A binder for this site on a PqqD family protein from Listeria has to satisfy the backbone hydrogen-bonding groups of an exposed strand while covering neighboring surfaces that mix greasy side chains with charged ones. Here, a script mutated an 83-residue minibinder, and each step was compared with the incumbent, the best design so far. All structures and binding effects are computed estimates that only experiments could confirm.

Target sequence: MLVSKNPFVKYRAIQGKMFLVYKNRAYCFKETEEFIWSMIDGKNSFEYMVKAIIEKYNIAESVAEEDLHNFLNSLLNANLIKNN

Starting binder: QIPFYYSPDNKNGTYSQLYPVNGKTFLVTIAANGPLLEIIISPVDEEEEVDEEDIDLLLELIVEEDEDNEEGIFIFFSFFSFR

Step 1 was P35->S + I41->F + V50->I. Binder P35 had rested on target F71 and S74, I41 had paired backbones with target N24, and V50 had touched N24. Predicted binding was stronger, and this became the incumbent. S35 hydrogen-bonded to target S74 through backbone, F41 added bonding to N24 and packing on R25 and A26, and I50 only grazed N24. Better anchoring at both ends of the binder's pairing strand may explain the gain.

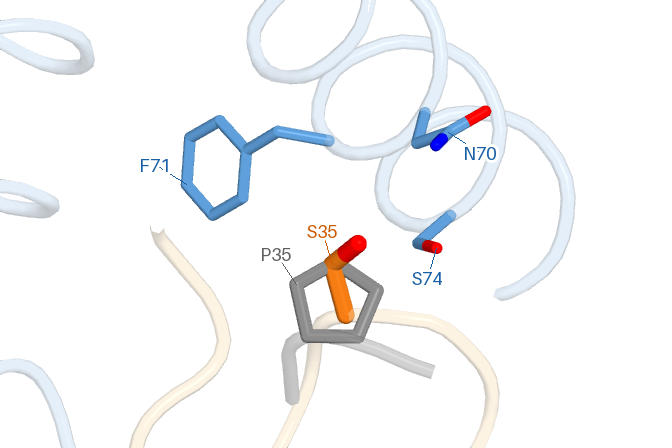
P35->S near target N70, F71 and S74, with the old side chain gray, the new one orange and target residues blue. Each close-up shows one of several predicted models, with close polar atoms joined by dashes; some don't hold up in repeat predictions, and the text doesn't count them.

Step 2, E52->D + F77->H + S81->R, changed the binder's salt bridges to target K10 and R12, its backbone bond to K30 and its hydrogen bonding to D67, respectively. Predicted affinity was about the same, so the incumbent stayed. R81 formed salt bridges with target E66 and D67, but D52 lost R12 and the K30 bonds from binder positions 74 and 77 disappeared. Gains and losses may have canceled.

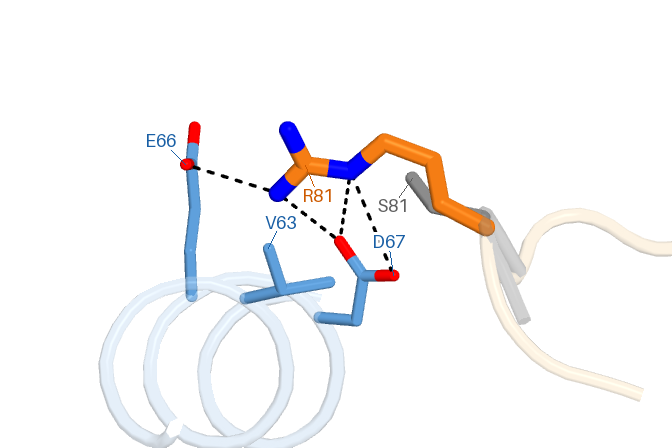
S81->R beside target V63, E66 and D67.

In step 3, E38->D + L59->I, binder E38 had bridged to target R25 and hydrogen-bonded to Y27, while L59 had covered target I14, F19 and A26. The variant underperformed in silico. D38 kept the salt bridge but lost the Y27 bond, I59 missed A26, and binder L37 came unpaired from target C28. Both replacements probably had too little reach.

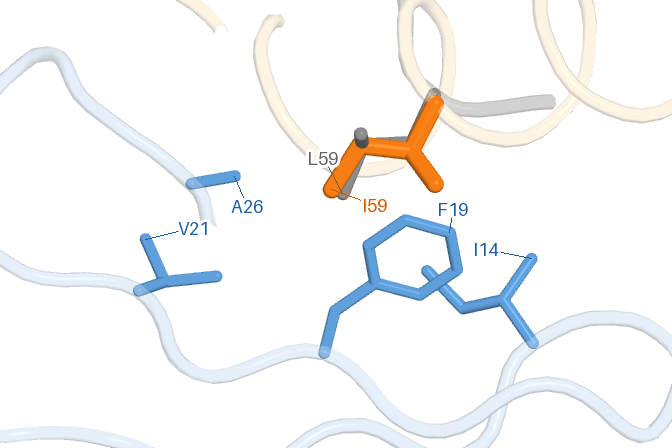
L59->I with target I14, F19, V21 and A26.

Step 4 tried F41->Y + F80->K. Binder F41 had lain against target R25 and A26, and F80 among target T32, E33, I36, D67 and F71. Predicted affinity decreased. Y41 lost A26, and K80 merely brushed D67, as one might expect of a charge at a largely nonpolar patch. Binder F79 moved onto that patch, but the backbone pairing with target C28 was lost.

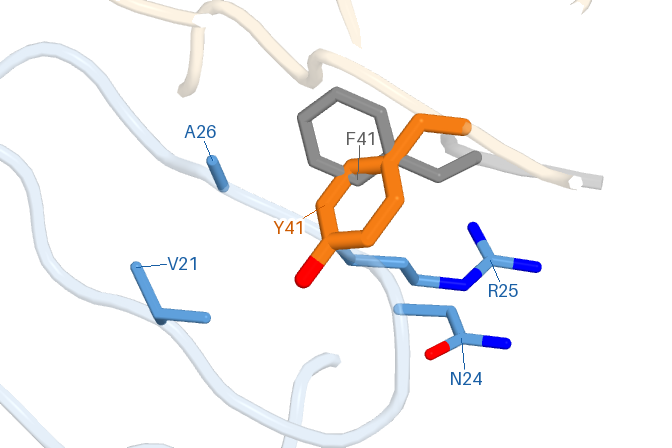
F41->Y near target V21, N24, R25 and A26.

Step 5, I40->Y + L59->E, replaced binder residues that had touched target R25 and the I14/F19/A26 patch, respectively. Predicted binding was much weaker. Y40 kept R25 and added N24, whereas E59 retained only I14. The likely cost was a carboxylate on a hydrophobic surface, with the binder's helix also losing a salt bridge to target R12.

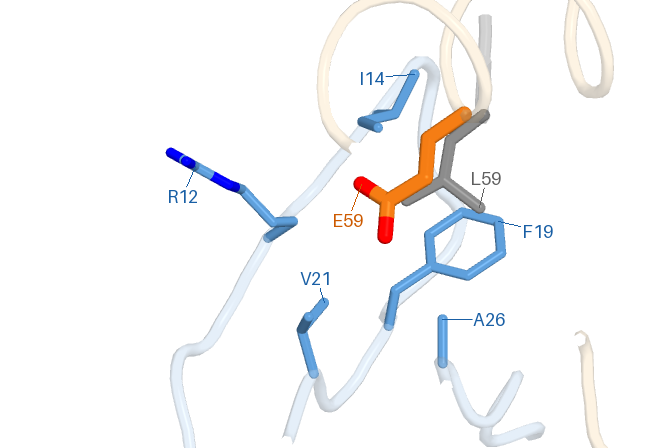
L59->E with target R12, I14, F19, V21 and A26.

For step 6, L37->T + E38->Y, binder L37 had paired with and packed on target C28, and E38 had made polar bonds to R25 and Y27. The pair was predicted to weaken binding. T37 kept only the backbone bond, and Y38 only the packing. The missing salt bridge and hydrogen bond plausibly mattered, as did binder I39 slipping off target F19 and A26.

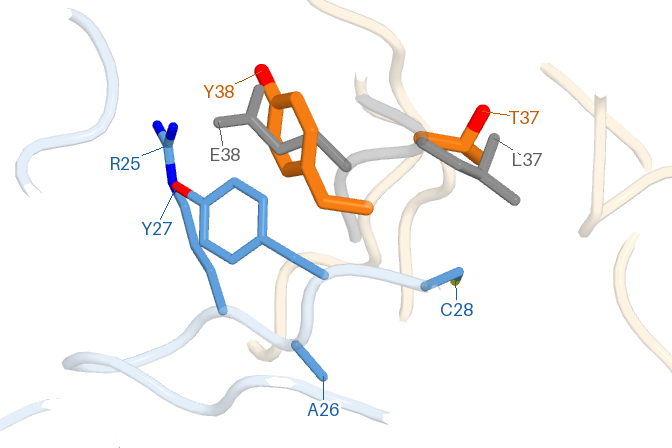
E38->Y and L37->T along target R25, A26, Y27 and C28.

Step 7 combined L36->W + L37->M + E52->F. Binder L36 had nestled among target Y27, F71, S74 and L75, L37 had paired with C28, and E52 had bridged to K10 and R12. Predicted binding was weaker. W36 reached target L80 but left F71 and S74, M37 lost the backbone bond, and F52 could form no salt bridges. The bulky indole may have displaced this end of the strand, since binder S35 also detached.

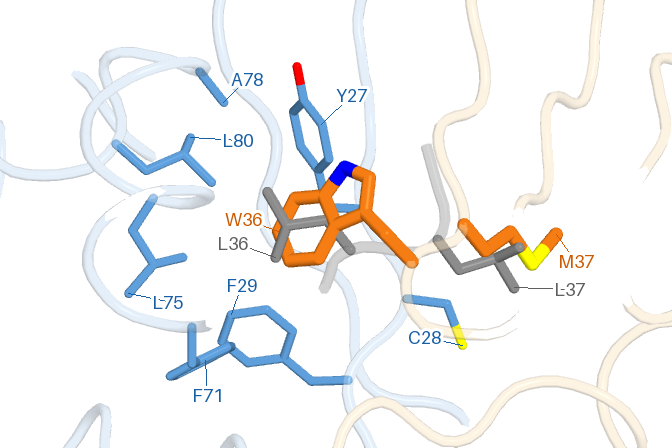
L36->W and L37->M with target Y27, C28, F29, F71, L75, A78 and L80.

Step 8 was L37->E + F74->L. Binder L37 had faced target C28, and F74 had covered K17, F19 and C28 while bonding to K30 through backbone. Predicted affinity hardly moved, and the incumbent remained. E37 preserved both pairing and packing with target C28, suggesting that the backbone matters most there. L74 kept only K17, and the contacts do not explain why that cost so little.

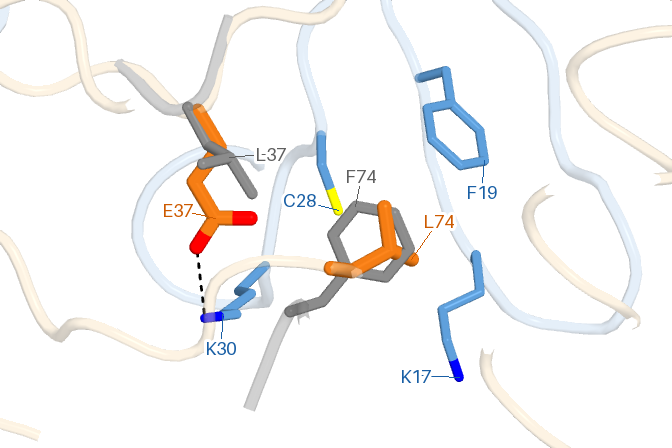
F74->L and L37->E near target K17, F19, C28 and K30.

Step 9 introduced N33->Y + L36->Y + F80->L. Binder N33 had grazed target S74, while L36 and F80 had packed on target F71 and their respective neighbors. This underperformed in silico. L80 kept the phenylalanine's partners, but Y33 made no lasting contact and Y36 only skimmed target Y27 and S74. With the C28 pairing also gone, a poor fit for a large ring at binder position 36 seems plausible.

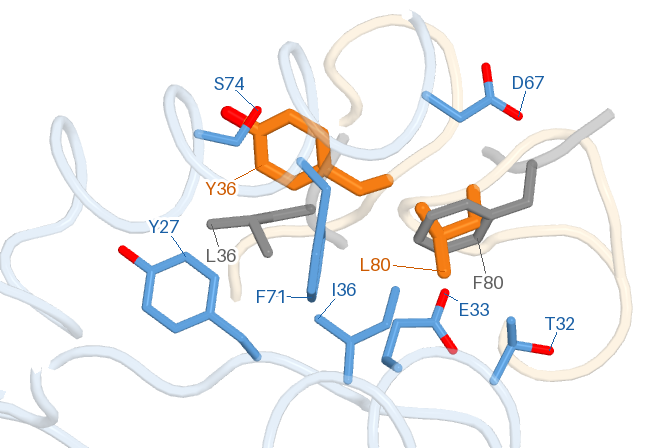
F80->L and L36->Y with target Y27, T32, E33, I36, D67, F71 and S74.

Step 10, L59->A + F80->H, altered the binder residues covering target I14/F19/A26 and the patch around target I36 and F71. Predicted affinity decreased. A59 reached only I14, and H80 found no stable partner. Alanine was probably too small and histidine too polar to replace the lost packing.

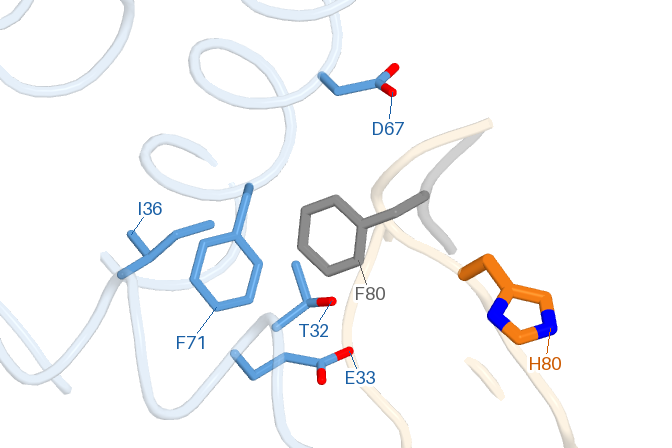
F80->H near target T32, E33, I36, D67 and F71.

In step 11, S81->K + R83->Y, binder S81 had hydrogen-bonded to target D67, and R83 had barely met K30 and T32. Predicted binding was essentially unchanged, leaving the incumbent in place. K81 made no lasting contact, while Y83 bonded to target D67 and packed on T32, I53, Y57 and I59. Binder F82 already used that surface in the incumbent, so there may have been little to gain.

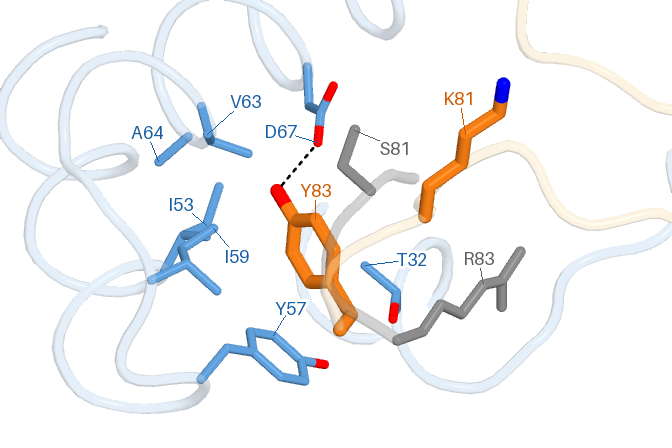
R83->Y and S81->K with target T32, I53, Y57, I59, V63, A64 and D67.

Step 12 was L59->N + F80->N, again at the binder residues over target I14/F19/A26 and I36/F71. Predicted affinity decreased sharply. N59 lost A26, N80 barely reached target D67, and binder F74 came off target K17 and F19. Small polar amides likely made poor covers for both hydrophobic patches.

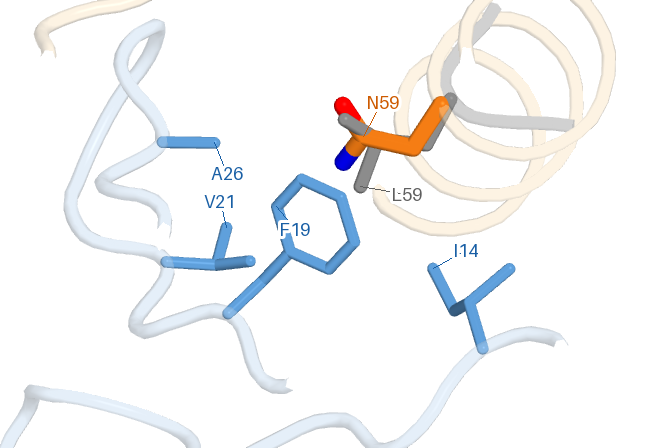
L59->N with target I14, F19, V21 and A26.

Step 13 tested I40->E + E64->R, where binder I40 had leaned on target R25 and E64 had hydrogen-bonded to Q15. The variant performed like the incumbent in silico and was not kept. E40 gained a salt bridge with R25, while R64 had no steady partner. An exposed ion pair often adds little, and the lost Q15 bond may have offset it.

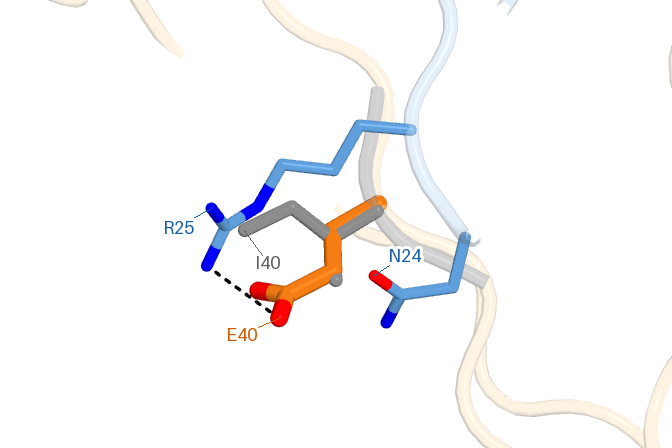
I40->E beside target N24 and R25.

In step 14, E67->D + F82->Y, binder E67 had grazed target Q15 and K17, and F82 had packed on target T32, I53, Y57, I59 and D67. Predicted affinity held level, as did the incumbent. The new aspartate bridged to K17. Y82 bonded to target D67 and touched V63 but left T32 and I53, and binder S81 lost its D67 bonds, which looked like an even trade.

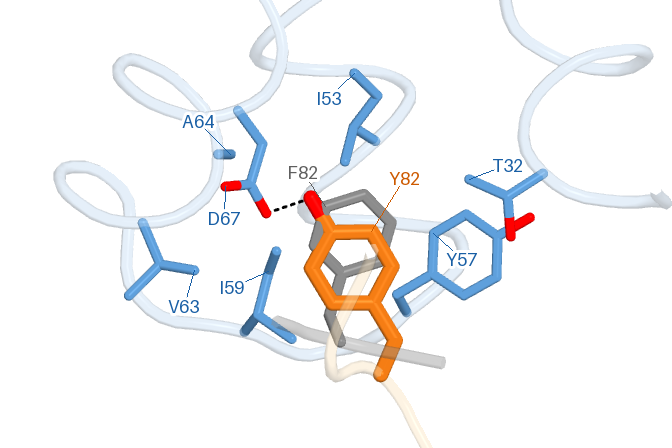
F82->Y with target T32, I53, Y57, I59, V63, A64 and D67.

Step 15 combined E38->I + F41->Y + F80->I. Binder E38 had bonded to target R25 and Y27, F41 had packed on R25 and A26, and F80 on the I36/F71 patch. These mutations were predicted to weaken binding greatly. I38 lost the polar bonds, Y41 lost target A26, and I80 missed target I36. Several losses probably accumulated.

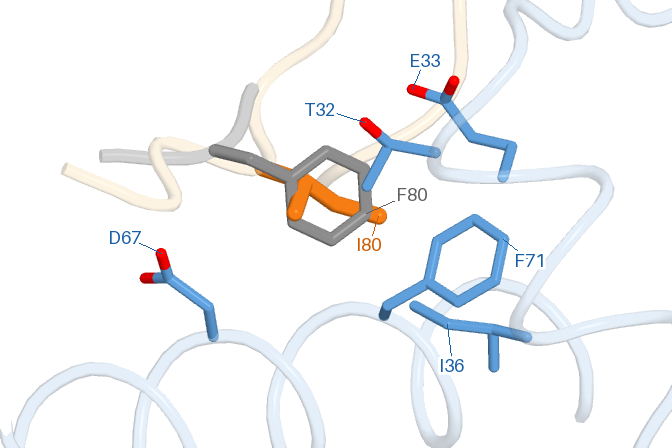
F80->I near target T32, E33, I36, D67 and F71.

Step 16, F41->K + F77->V, replaced binder residues with backbone bonds to target N24 and K30, respectively. Predicted binding was far weaker. Both new residues barely reached those partners, and the pairing with target C28 broke too. Lysine may have been repelled by target R25, loosening the strand despite new bonds to N24 from binder E48 and I50.

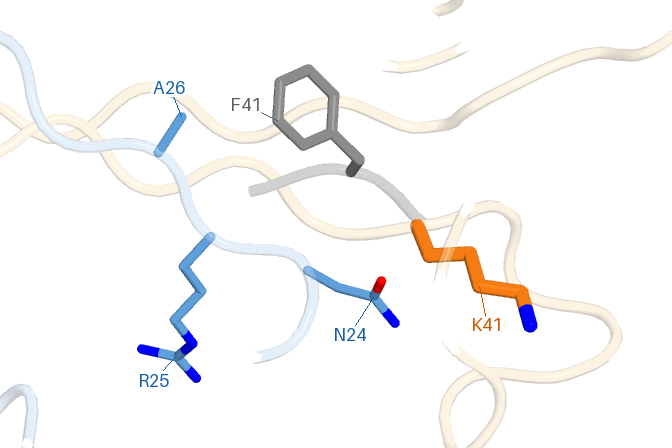
F41->K beside target N24, R25 and A26.

Step 17 was A32->T + E71->N + R83->Q. Binder A32 and E71 had made no lasting target contact, and R83 had skimmed target K30 and T32. Predicted binding was similar, so nothing was carried forward. Only Q83 engaged, hydrogen-bonding to target T32, apparently too peripheral a gain to matter.

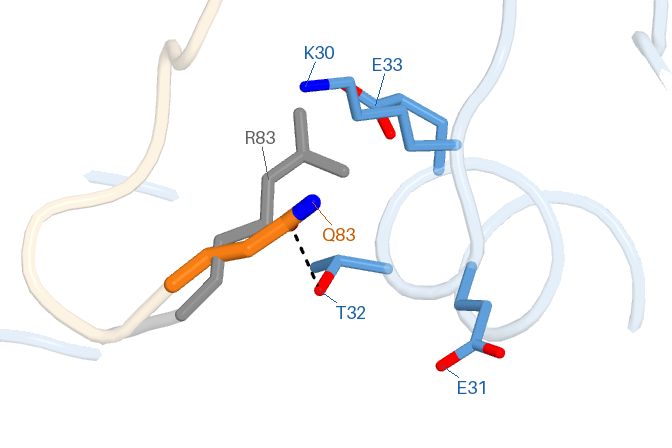
R83->Q near target K30, E31, T32 and E33.

In step 18, L59->F + E60->D, binder L59 had covered target I14, F19 and A26, and E60 had touched I14. The pair underperformed in silico. F59 kept leucine's partners and added target V21, but D60 lost contact and binder E52 lost its bridge to target R12. The larger ring may have nudged the helix out of position.

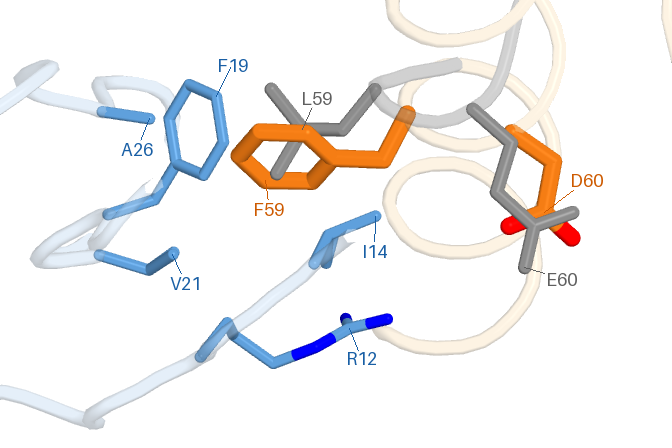
L59->F and E60->D with target R12, I14, F19, V21 and A26.

Step 19 tried E52->D + S81->R, with binder E52 having bridged to target K10 and R12, and S81 having bonded to D67. Predicted affinity increased, making this the incumbent. D52 kept only K10, while R81 packed on target V63 and bridged to E66 and D67. Arginine suits that acidic pair and is the likelier contributor, though neither mutation was tested alone. Step 2 differed only by F77->H, suggesting that histidine had erased the benefit.

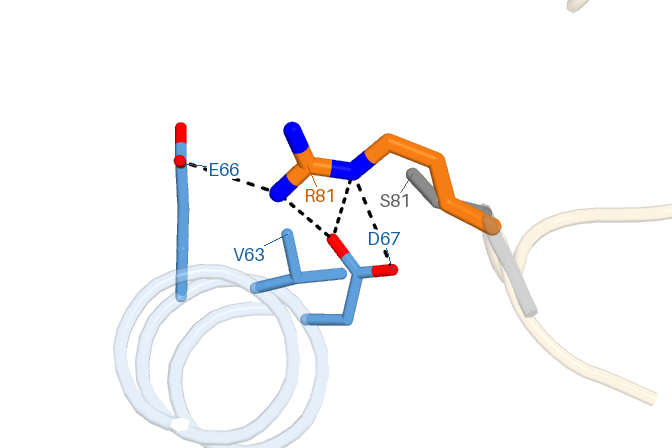
S81->R with target V63, E66 and D67.

The best design overall carried P35->S + I41->F + V50->I + E52->D + S81->R. It outperformed the starting binder in silico, with a confidently modelled interface.

Final binder: QIPFYYSPDNKNGTYSQLYPVNGKTFLVTIAANGSLLEIIFSPVDEEEEIDDEDIDLLLELIVEEDEDNEEGIFIFFSFFRFR

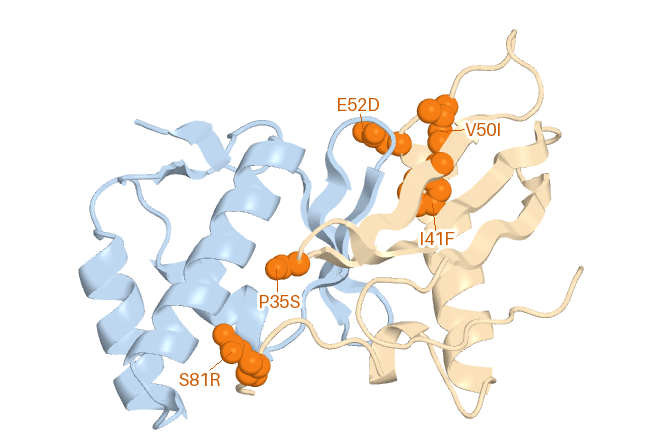
The whole final complex, with the target pale blue, the binder pale orange and side chains that differ from the start as orange spheres.

The predictions favor a binder strand whose positions 37, 39 and 41 pair backbones with target C28, A26 and N24. Along it, they favor leucine at 36 against target Y27, F71 and L75, glutamate at 38 for R25 and Y27, and phenylalanine at 41. Binder L59 suits the target's I14/F19/A26 patch, F80 suits its I36/F71 patch, and an aromatic at 82 covers target Y57 and I59. Around these, the models favor acidic binder residues at 52 and 56 facing target K10 and R12, arginine at 81 facing E66 and D67, and F77 bonded through backbone to K30.

Because mutations came in groups, individual preferences remain inferences. Every variant that changed binder position 36, 38, 59 or 80 had weaker predicted binding. The predictions particularly argue against polar or charged side chains at 59 and 80, large rings at 36, lysine at 41 and anything that unpairs the strand.